The nanobody covered a surface built from loops near the target's N-terminus and the side of a helix further along the chain, where exposed backbone and hydrophobic patches lay among several arginines. The target was a DUF4326 domain-containing protein from the Mycobacterium avium complex. All structures here were predicted, and every outcome came from evaluating those models, with nothing measured.

Target sequence: MPERIQRRRVKGFVMPVEAIYVGRPTIFGNPWKVKHGFEVDGPGLYFLGDGYHDADDIDTAHQFAADLYREWLEQGSNSRALACRRIDETAVDRDALDRRRRRILGQLPSLRGRDLACWCPPGLACHGDVLLELANQEVSIGGL

Starting nanobody: EVQLVESGGGLVQAGGSLRLSCVASGITDSSSQMAWYRQPPGNERDWVATILPGLPMYADSVKGRFTVSRDNAKNTLYLQMNSLEPEDTATYYCWDAKRDIWGQGTLVTVSS

The two are predicted to dock like this:
């Protein structure tokens, strides 16, 4: 059963040889990240509301970041964070994000059956959970 | 204390080939996830290729032209670069995911 593993910088921690690290700087890293003060930061968030993406607590902030990651992988530029065309007036490169998205999706088979490592604590939602789920789904392409 | 050292960079004509090496000093772990990145002049560091146990991954821009491989006996990661283009000009860096360490880089210049 493949699992999400927390990578840690503590004495005695050894990342398992068969685990795949999916945090930064890998292509799998989440463009949306939780910052101190429960703020979620990343592309396109300025256009989602009043310019603040402060969650009520750390669990909510991490869930929001993971939800944005899933929506991005599933919907691309139609995802809620990226759908606003005014993003094109900023430094955010939606085409680069879509190219990276396609690279991640094309690499999901290489993650299948493998434990995935990231920095997030086990009790918090993480983009690694999204990748774990997507990589281990049954493929339904035959019903095109 | 633990270091990665890249070598094999240099000047090459478009269409040519180079092989980069990344030697890990003081480390005997032969199975960790490692990757190559490159930084073109005046640009940010960009992913090139990743080696995992049993399955390499490549950026679209290098797929079919570059091959990543590992010699576990020598603690060395390789990047074979064929059909080089001027756009491949960059400093190439080796990264070890397990230890989160980078090499110092080796410059590749591809002349037109």
């Amino acid at each position: 059963m493949p699992e999400r593993i927390q990578r840690r910088r503590v004495k005695g921690f050894v990342m398992p040889v068969e685990a795949i690290y999916v945090g930064r700087p890998t292509i799998f890293g989440n463009p949306w990240k939780v910052k101190h003060g429960f703020e979620v930061d990343g592309p396109g968030l300025y256009f989602l509301g009043d310019g603040y993406h402060d969650a009520d607590d750390i669990d909510t902030a991490h869930q929001f970041a993971a939800d944005l990651y899933r929506e991005w992988l599933e919907q691309g530029s139609n995802s809620r964070a990226l759908a606003c065309r005014r993003i094109d007036e900023t430094a955010v490169d939606r085409d680069a994000l879509d190219r990276r998205r396609r690279r991640i999706l094309g690499q999901l088979p290489s993650l299948r059956g493998r434990d995935l490592a990231c920095w997030c604590p086990p009790g918090l939602a993480c983009h690694g959970d999204v990748l774990l789920e997507l990589a281990n789904q049954e493929v339904s392409i035959g019903g095109l | 204390e633990v270091q990665l050292v890249e070598s094999g960079g240099g000047l090459v004509q478009a269409g040519g080939s180079l092989r980069l090496s990344c030697v890990a000093s003081g480390i005997t772990d032969s199975s960790s996830q490692m990757a190559w990145y490159r930084q073109p002049p005046g640009n940010e560091r960009d992913w090139v290729a990743t080696i995992l146990p049993g399955l390499p991954m490549y950026a679209d821009s290098v797929k079919g032209r570059f091959t990543v491989s590992r010699d576990n006996a020598k603690n060395t990661l390789y990047l074979q670069m064929n059909s080089l283009e001027p756009e491949d000009t960059a400093t190439y860096y080796c990264w070890d995911a397990k230890r989160d360490i980078w090499g110092q880089g080796t410059l590749v210049t591809v002349s037109s």

Residues are numbered sequentially along each chain, not by an antibody scheme. At the start, the binder's CDR1 lay against target Val17 and Tyr21, CDR2 reached Ile20 and the helix, and CDR3 met Arg7, Arg9 and Tyr21. The binder's framework also took part, with Tyr37 and Trp102 on target Pro25, and Trp47 on target Ile27 and Arg103. Each candidate was made from the baseline, the best design up to that point, and compared with it.

## Candidate 1

Leu52Lys + Leu55Phe gave a predicted loss. In CDR2, Leu52 had rested on target Ile20 and Leu55 on target Ser110, but the mutant could not be placed reliably. Lysine brought a charge to a hydrophobic contact and phenylalanine added rigid bulk, so either could have been responsible.

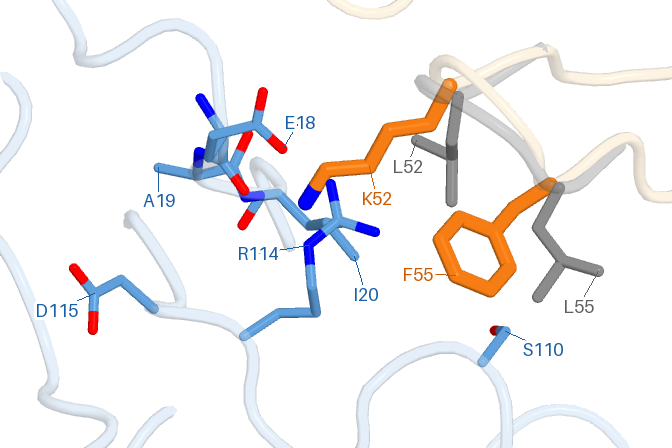
Leu52Lys + Leu55Phe laid onto the earlier pose near target Ile20, Ser110 and Arg114, with old side chains gray, new ones orange and target residues blue. Dashes in these pictures mark polar contacts in a single prediction; a bond that most other predictions lack is treated as absent in the text.

## Candidate 2

With Met57Leu + Trp95Leu, the modelled interface deteriorated. Met57 in CDR2 had touched target Phe28, Gln107 and Ser110, while Trp95 in CDR3 spanned target Tyr21, Pro25 and Thr26. No dependable pose emerged. Leucine has neither methionine's flexible reach nor tryptophan's broad face, though the two effects could not be separated.

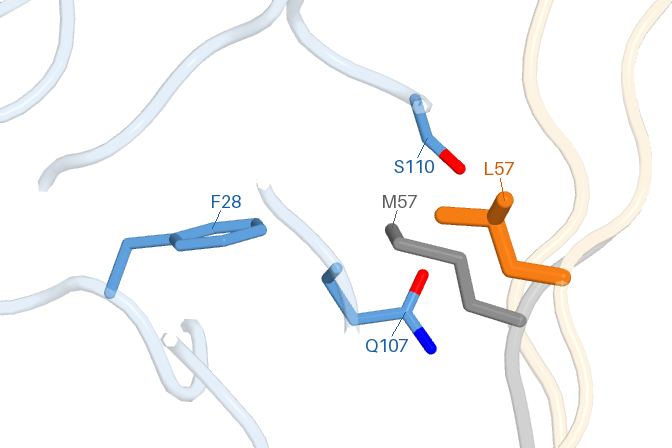
Met57Leu beside target Phe28, Gln107 and Ser110.

## Candidate 3

Predicted binding was weaker with Gln33Leu. This CDR1 glutamine had packed against target Tyr21 and hydrogen-bonded to its backbone. The mutant's placement was uncertain, plausibly because a leucine side chain cannot make that bond.

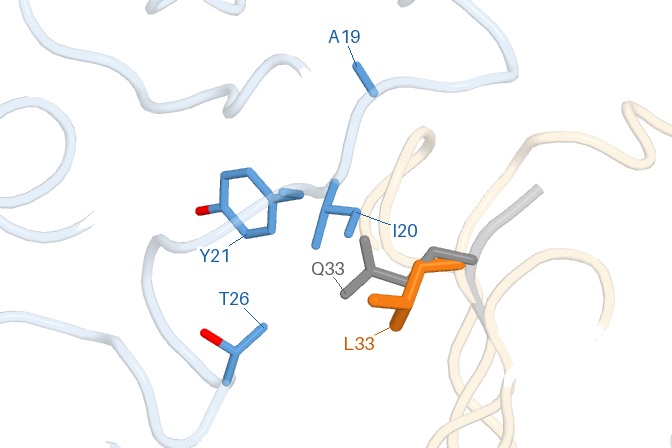
Gln33Leu laid onto the earlier pose, with target Ala19, Ile20, Tyr21 and Thr26.

## Candidate 4

Gln33Ile brought a predicted loss and no trustworthy pose. Isoleucine offered a different hydrophobic shape but likewise had no polar group for the backbone of target Tyr21. Together, the two replacements suggested that packing alone was not enough here.

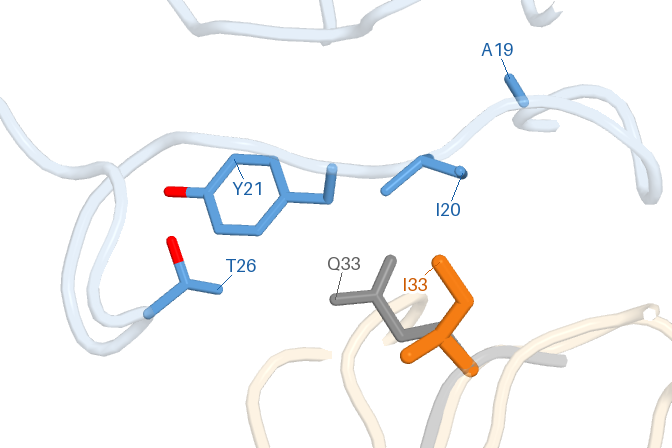
Gln33Ile laid onto the earlier pose near target Ile20, Tyr21 and Thr26.

## Candidate 5

Gln33Glu + Lys98Glu weakened predicted binding. Gln33 had bonded to the backbone of target Tyr21, and the backbone of Lys98 in CDR3 to target Arg7. The mutant's position on the target was unresolved. Glutamate keeps glutamine's shape but cannot normally donate a hydrogen bond, which may have mattered, although the charge reversal at 98 was also a possible cause.

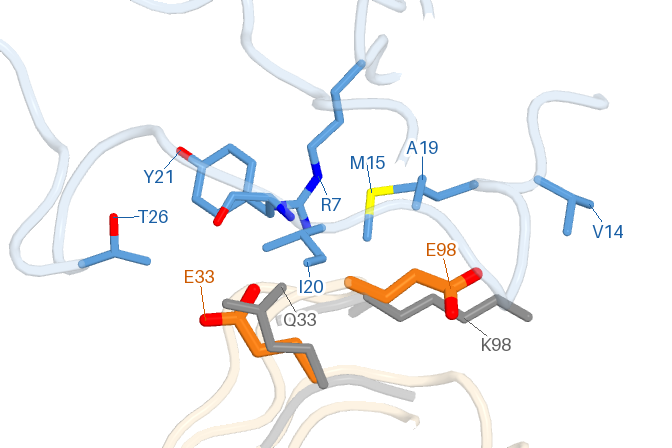
Gln33Glu + Lys98Glu laid onto the earlier pose, with target Arg7, Met15 and Tyr21.

## Candidate 6

The modelled interface deteriorated with Ala97Val. In CDR3, Ala97 had sat against target Tyr21 while its backbone hydrogen-bonded to target Arg7. Valine yielded no reliable complex, perhaps because its branched side chain needed more room than this close approach allowed.

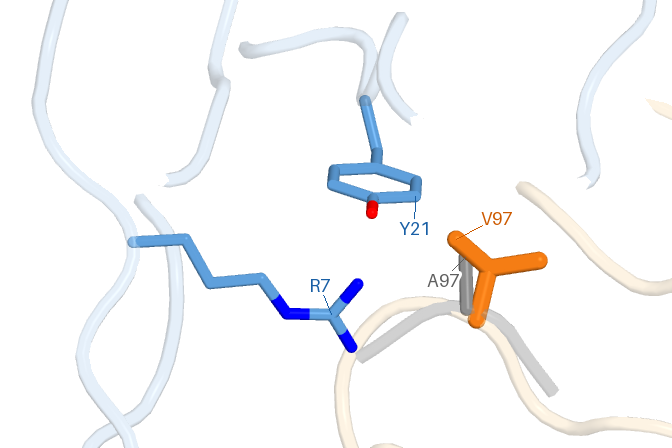
Ala97Val beside target Arg7 and Tyr21.

## Candidate 7

Ala97Asp produced a predicted loss and left the binding mode uncertain. An acid might have paired with target Arg7, but it also put a larger, charged group where a methyl had met target Tyr21. As with valine, limited space was a reasonable explanation.

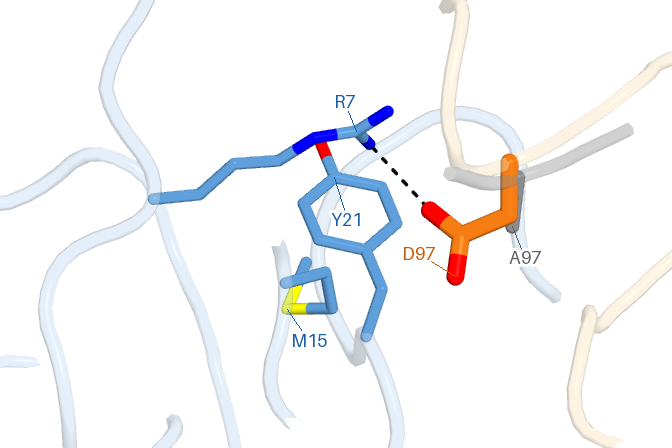
Ala97Asp with target Arg7, Met15 and Tyr21.

## Candidate 8

For Lys98Asp, predicted binding was weaker, and no convincing pose was found. Lys98 had bonded to target Arg7 through its backbone, which aspartate could in principle also do, so that contact did not explain the result. A nearby arginine was evidently not enough to make an acid useful.

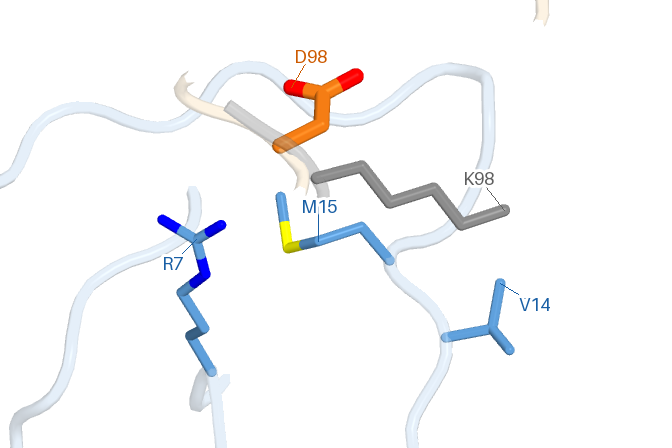
Lys98Asp near target Arg7, Val14 and Met15.

## Candidate 9

Asp29Glu gave a large predicted gain and became the baseline. Old and new side chains alike only grazed target Val17 from CDR1. The differences appeared elsewhere: binder Pro53 now packed against target Ile20 and Arg114, the backbone of binder Leu55 bonded to target Gln107, and binder Ser31 left target Val17. The extra methylene may have influenced how the loops settled, but its own contacts did not account for the gain.

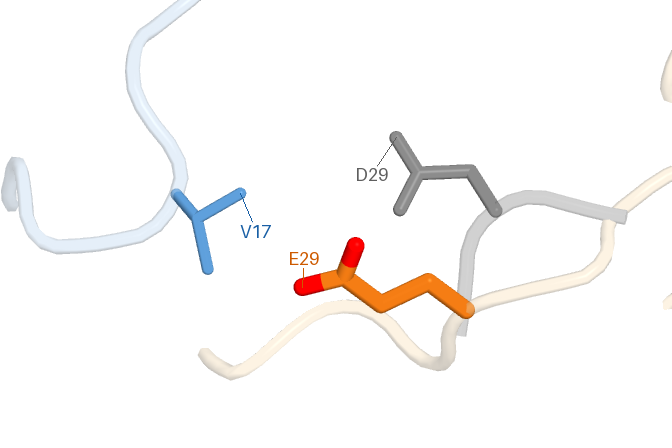
Asp29Glu beside target Val17.

## Candidate 10

Asp100Glu led to a predicted loss. In this baseline, Asp100 in CDR3 only brushed target Arg7 and Trp119. The longer glutamate formed a salt bridge with target Arg9 and packed against Trp119, but binder Lys98 lost a hydrogen bond to the backbone of target Pro16. Better local contacts may thus have come at the expense of the neighbouring part of the loop. The baseline kept Asp100.

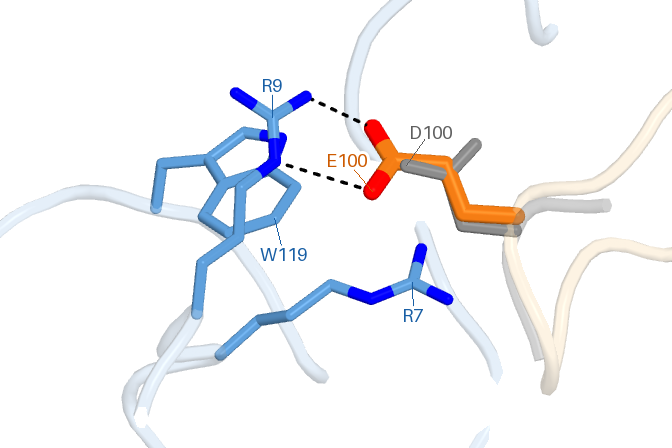
Asp100Glu with target Arg7, Arg9 and Trp119.

## Candidate 11

With Pro53Trp + Tyr58Thr, the modelled interface deteriorated sharply. Both lay in CDR2, where Pro53 had packed against target Ile20 and Arg114, and the backbone of Tyr58 had bonded to target Arg103. The mutant had no credible placement. Swapping a compact, loop-constraining proline for tryptophan could have disturbed the fit, as could removing the tyrosine ring.

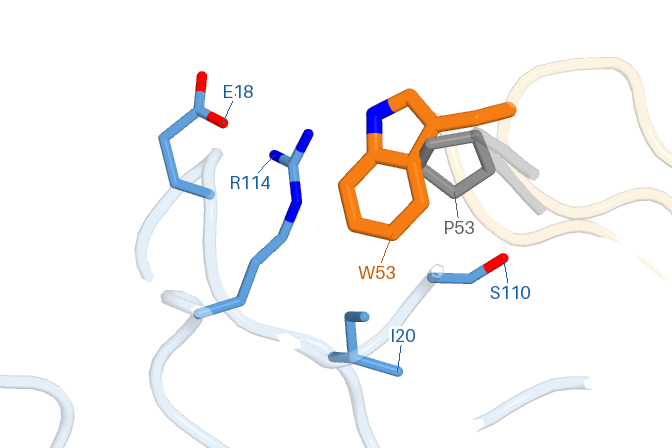
Pro53Trp near target Glu18, Ile20, Ser110 and Arg114.

## Candidate 12

Predicted binding was much weaker with Leu52Ile. Leucine had packed against target Ile20, whereas its isomer gave no reliable pose. With size and hydrophobicity essentially unchanged, the result pointed to shape: branching closer to the backbone may have spoiled the packing or the CDR2 conformation.

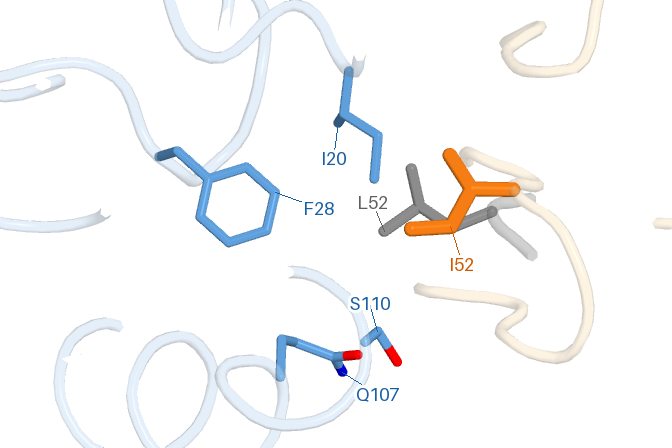
Leu52Ile with target Ile20, Phe28, Gln107 and Ser110.

## Candidate 13

Pro56Glu + Ala59Thr improved the modelled interface greatly, and both joined Asp29Glu in the baseline. Neither CDR2 position did much directly. Pro56 had skimmed target Gln107 and Glu56 found no stable partner, while Thr59, like alanine, hardly reached target Arg103.

The binder shifted, however. Its Ser32 packed against target Val17, and its framework Asp46 formed a salt bridge with target Arg103. Binder Pro53 exchanged its packing on target Ile20 and Arg114 for a hydrogen bond from its backbone to Arg114, and binder Leu55 lost its bond to target Gln107. Removing a proline may have let CDR2 reseat, but neither mutation could be credited alone.

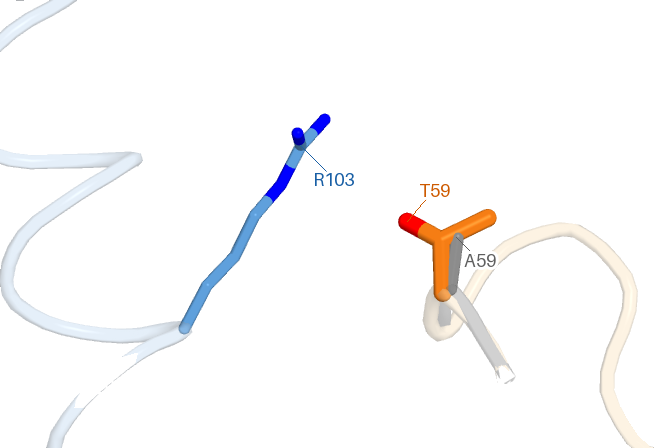
Ala59Thr beside target Arg103, with the old binder laid onto the new pose.

## Candidate 14

Thr59Ala + Lys98Glu caused a large predicted loss. Back as alanine, binder position 59 no longer held even its marginal contact with target Arg103, while Glu98 kept its backbone bond to target Arg7. These small differences did not explain so steep a fall. Every candidate with an acid at 98 had fared worse, but the reversion at 59 could also have contributed.

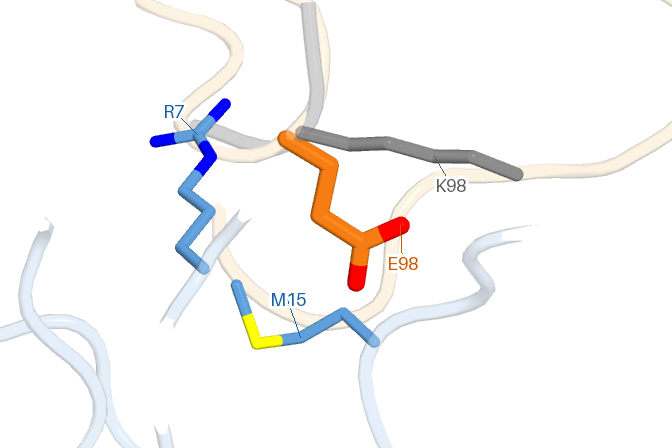
Lys98Glu near target Arg7 and Met15.

## Candidate 15

Met57Thr left predicted binding far weaker. Methionine had packed against target Ser110, whereas the shorter threonine met target Gln107, and the pose moved. Binder Trp47 gained packing on target Arg103, and binder Lys98 on target Met15. The binder lost the Asp46 salt bridge to target Arg103, the Leu55 packing on target Arg114 and the Tyr58 backbone bond to target Gln107. Methionine therefore seemed to help position the binder along the helix.

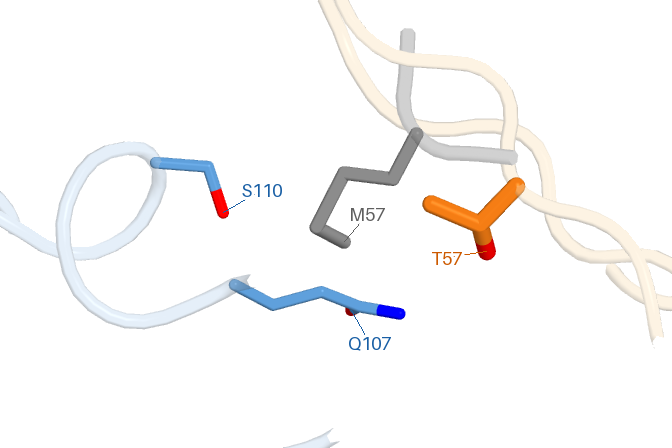
Met57Thr beside target Gln107 and Ser110.

## Candidate 16

The modelled interface deteriorated markedly with Met57Gln, and the complex could not be assembled with confidence. Glutamine approaches methionine in length but ends in a polar amide. Taken with the threonine result, this suggested that the site by target Ser110 favored nonpolar character as well as reach.

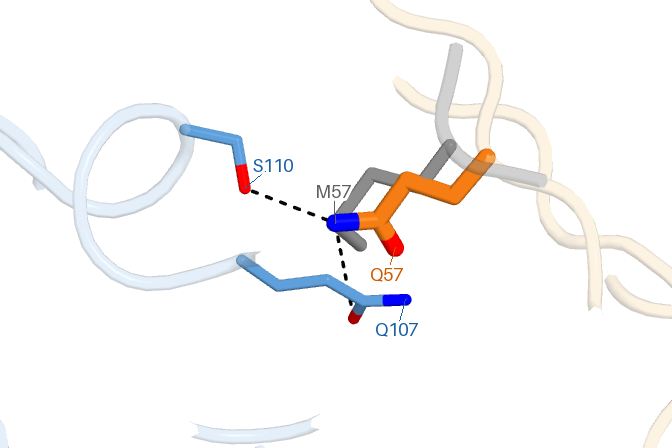
Met57Gln beside target Gln107 and Ser110.

## Candidate 17

Asp100Glu, now on the baseline containing Glu56 and Thr59, gave a predicted gain and was kept. Aspartate had made only glancing contact with target Arg7. Glutamate formed salt bridges with target Arg7 and Arg9 and packed against Arg7 and Trp119, with no loss seen elsewhere. The same mutation had been unfavorable in candidate 10, so the intervening shift in pose probably let its extra length be used.

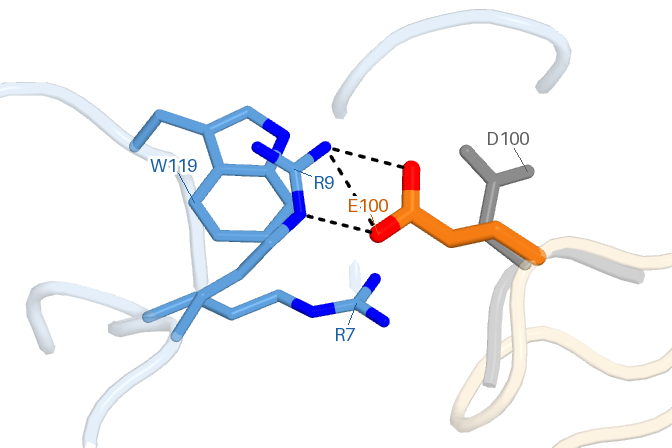
Asp100Glu among target Arg7, Arg9 and Trp119.

## The resulting design

The best design overall carried Asp29Glu + Pro56Glu + Ala59Thr + Asp100Glu. Its interface was modelled with confidence, and its predicted binding was much stronger than that of the starting nanobody.

Final sequence: EVQLVESGGGLVQAGGSLRLSCVASGITESSSQMAWYRQPPGNERDWVATILPGLEMYTDSVKGRFTVSRDNAKNTLYLQMNSLEPEDTATYYCWDAKREIWGQGTLVTVSS

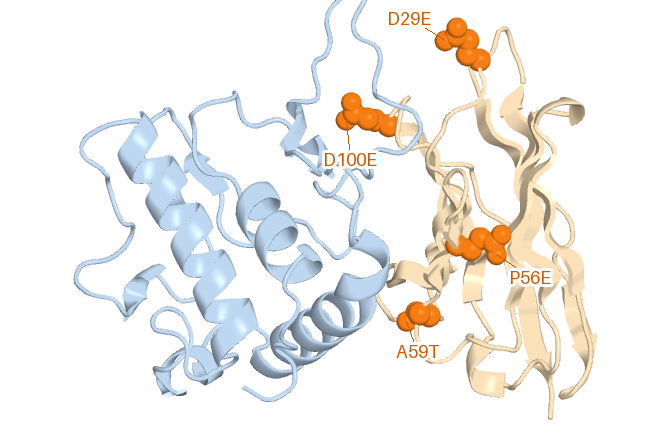
The whole final complex, with the target pale blue, the binder pale orange and side chains that differ from the start as orange spheres.

## What the predictions favored

Along the target's N-terminal loops, the predictions favored hydrogen bonds to exposed backbone combined with close packing. Binder Ser32, Gln33 and Tyr37 bonded to the backbone of target Val17, Tyr21 and Pro25 respectively. Binder Trp95 covered target Tyr21, Pro25 and Thr26, with binder Trp102 also on Pro25 and binder Trp47 on Ile27. Of these, only Gln33 was mutated alone, and its polar amide was preferred to hydrophobic side chains.

Against target Ile20 and Ser110, the models preferred particular nonpolar shapes: leucine at binder position 52 and a long, flexible methionine at 57, accompanied by Leu55. In CDR3 they favored a small alanine at 97 and lysine at 98, whose backbones bonded to target Arg7.

Acids suited the target's arginines where they could reach them, as with binder Asp46 at Arg103 and binder Glu100 at Arg7 and Arg9. Glu100 helped only alongside Glu56 and Thr59, and that pair, like Glu29, appeared to act indirectly. The predictions argued against hydrophobic replacements at binder position 33, isoleucine at 52, polar residues at 57, larger side chains at 97, and acids at 97 or 98.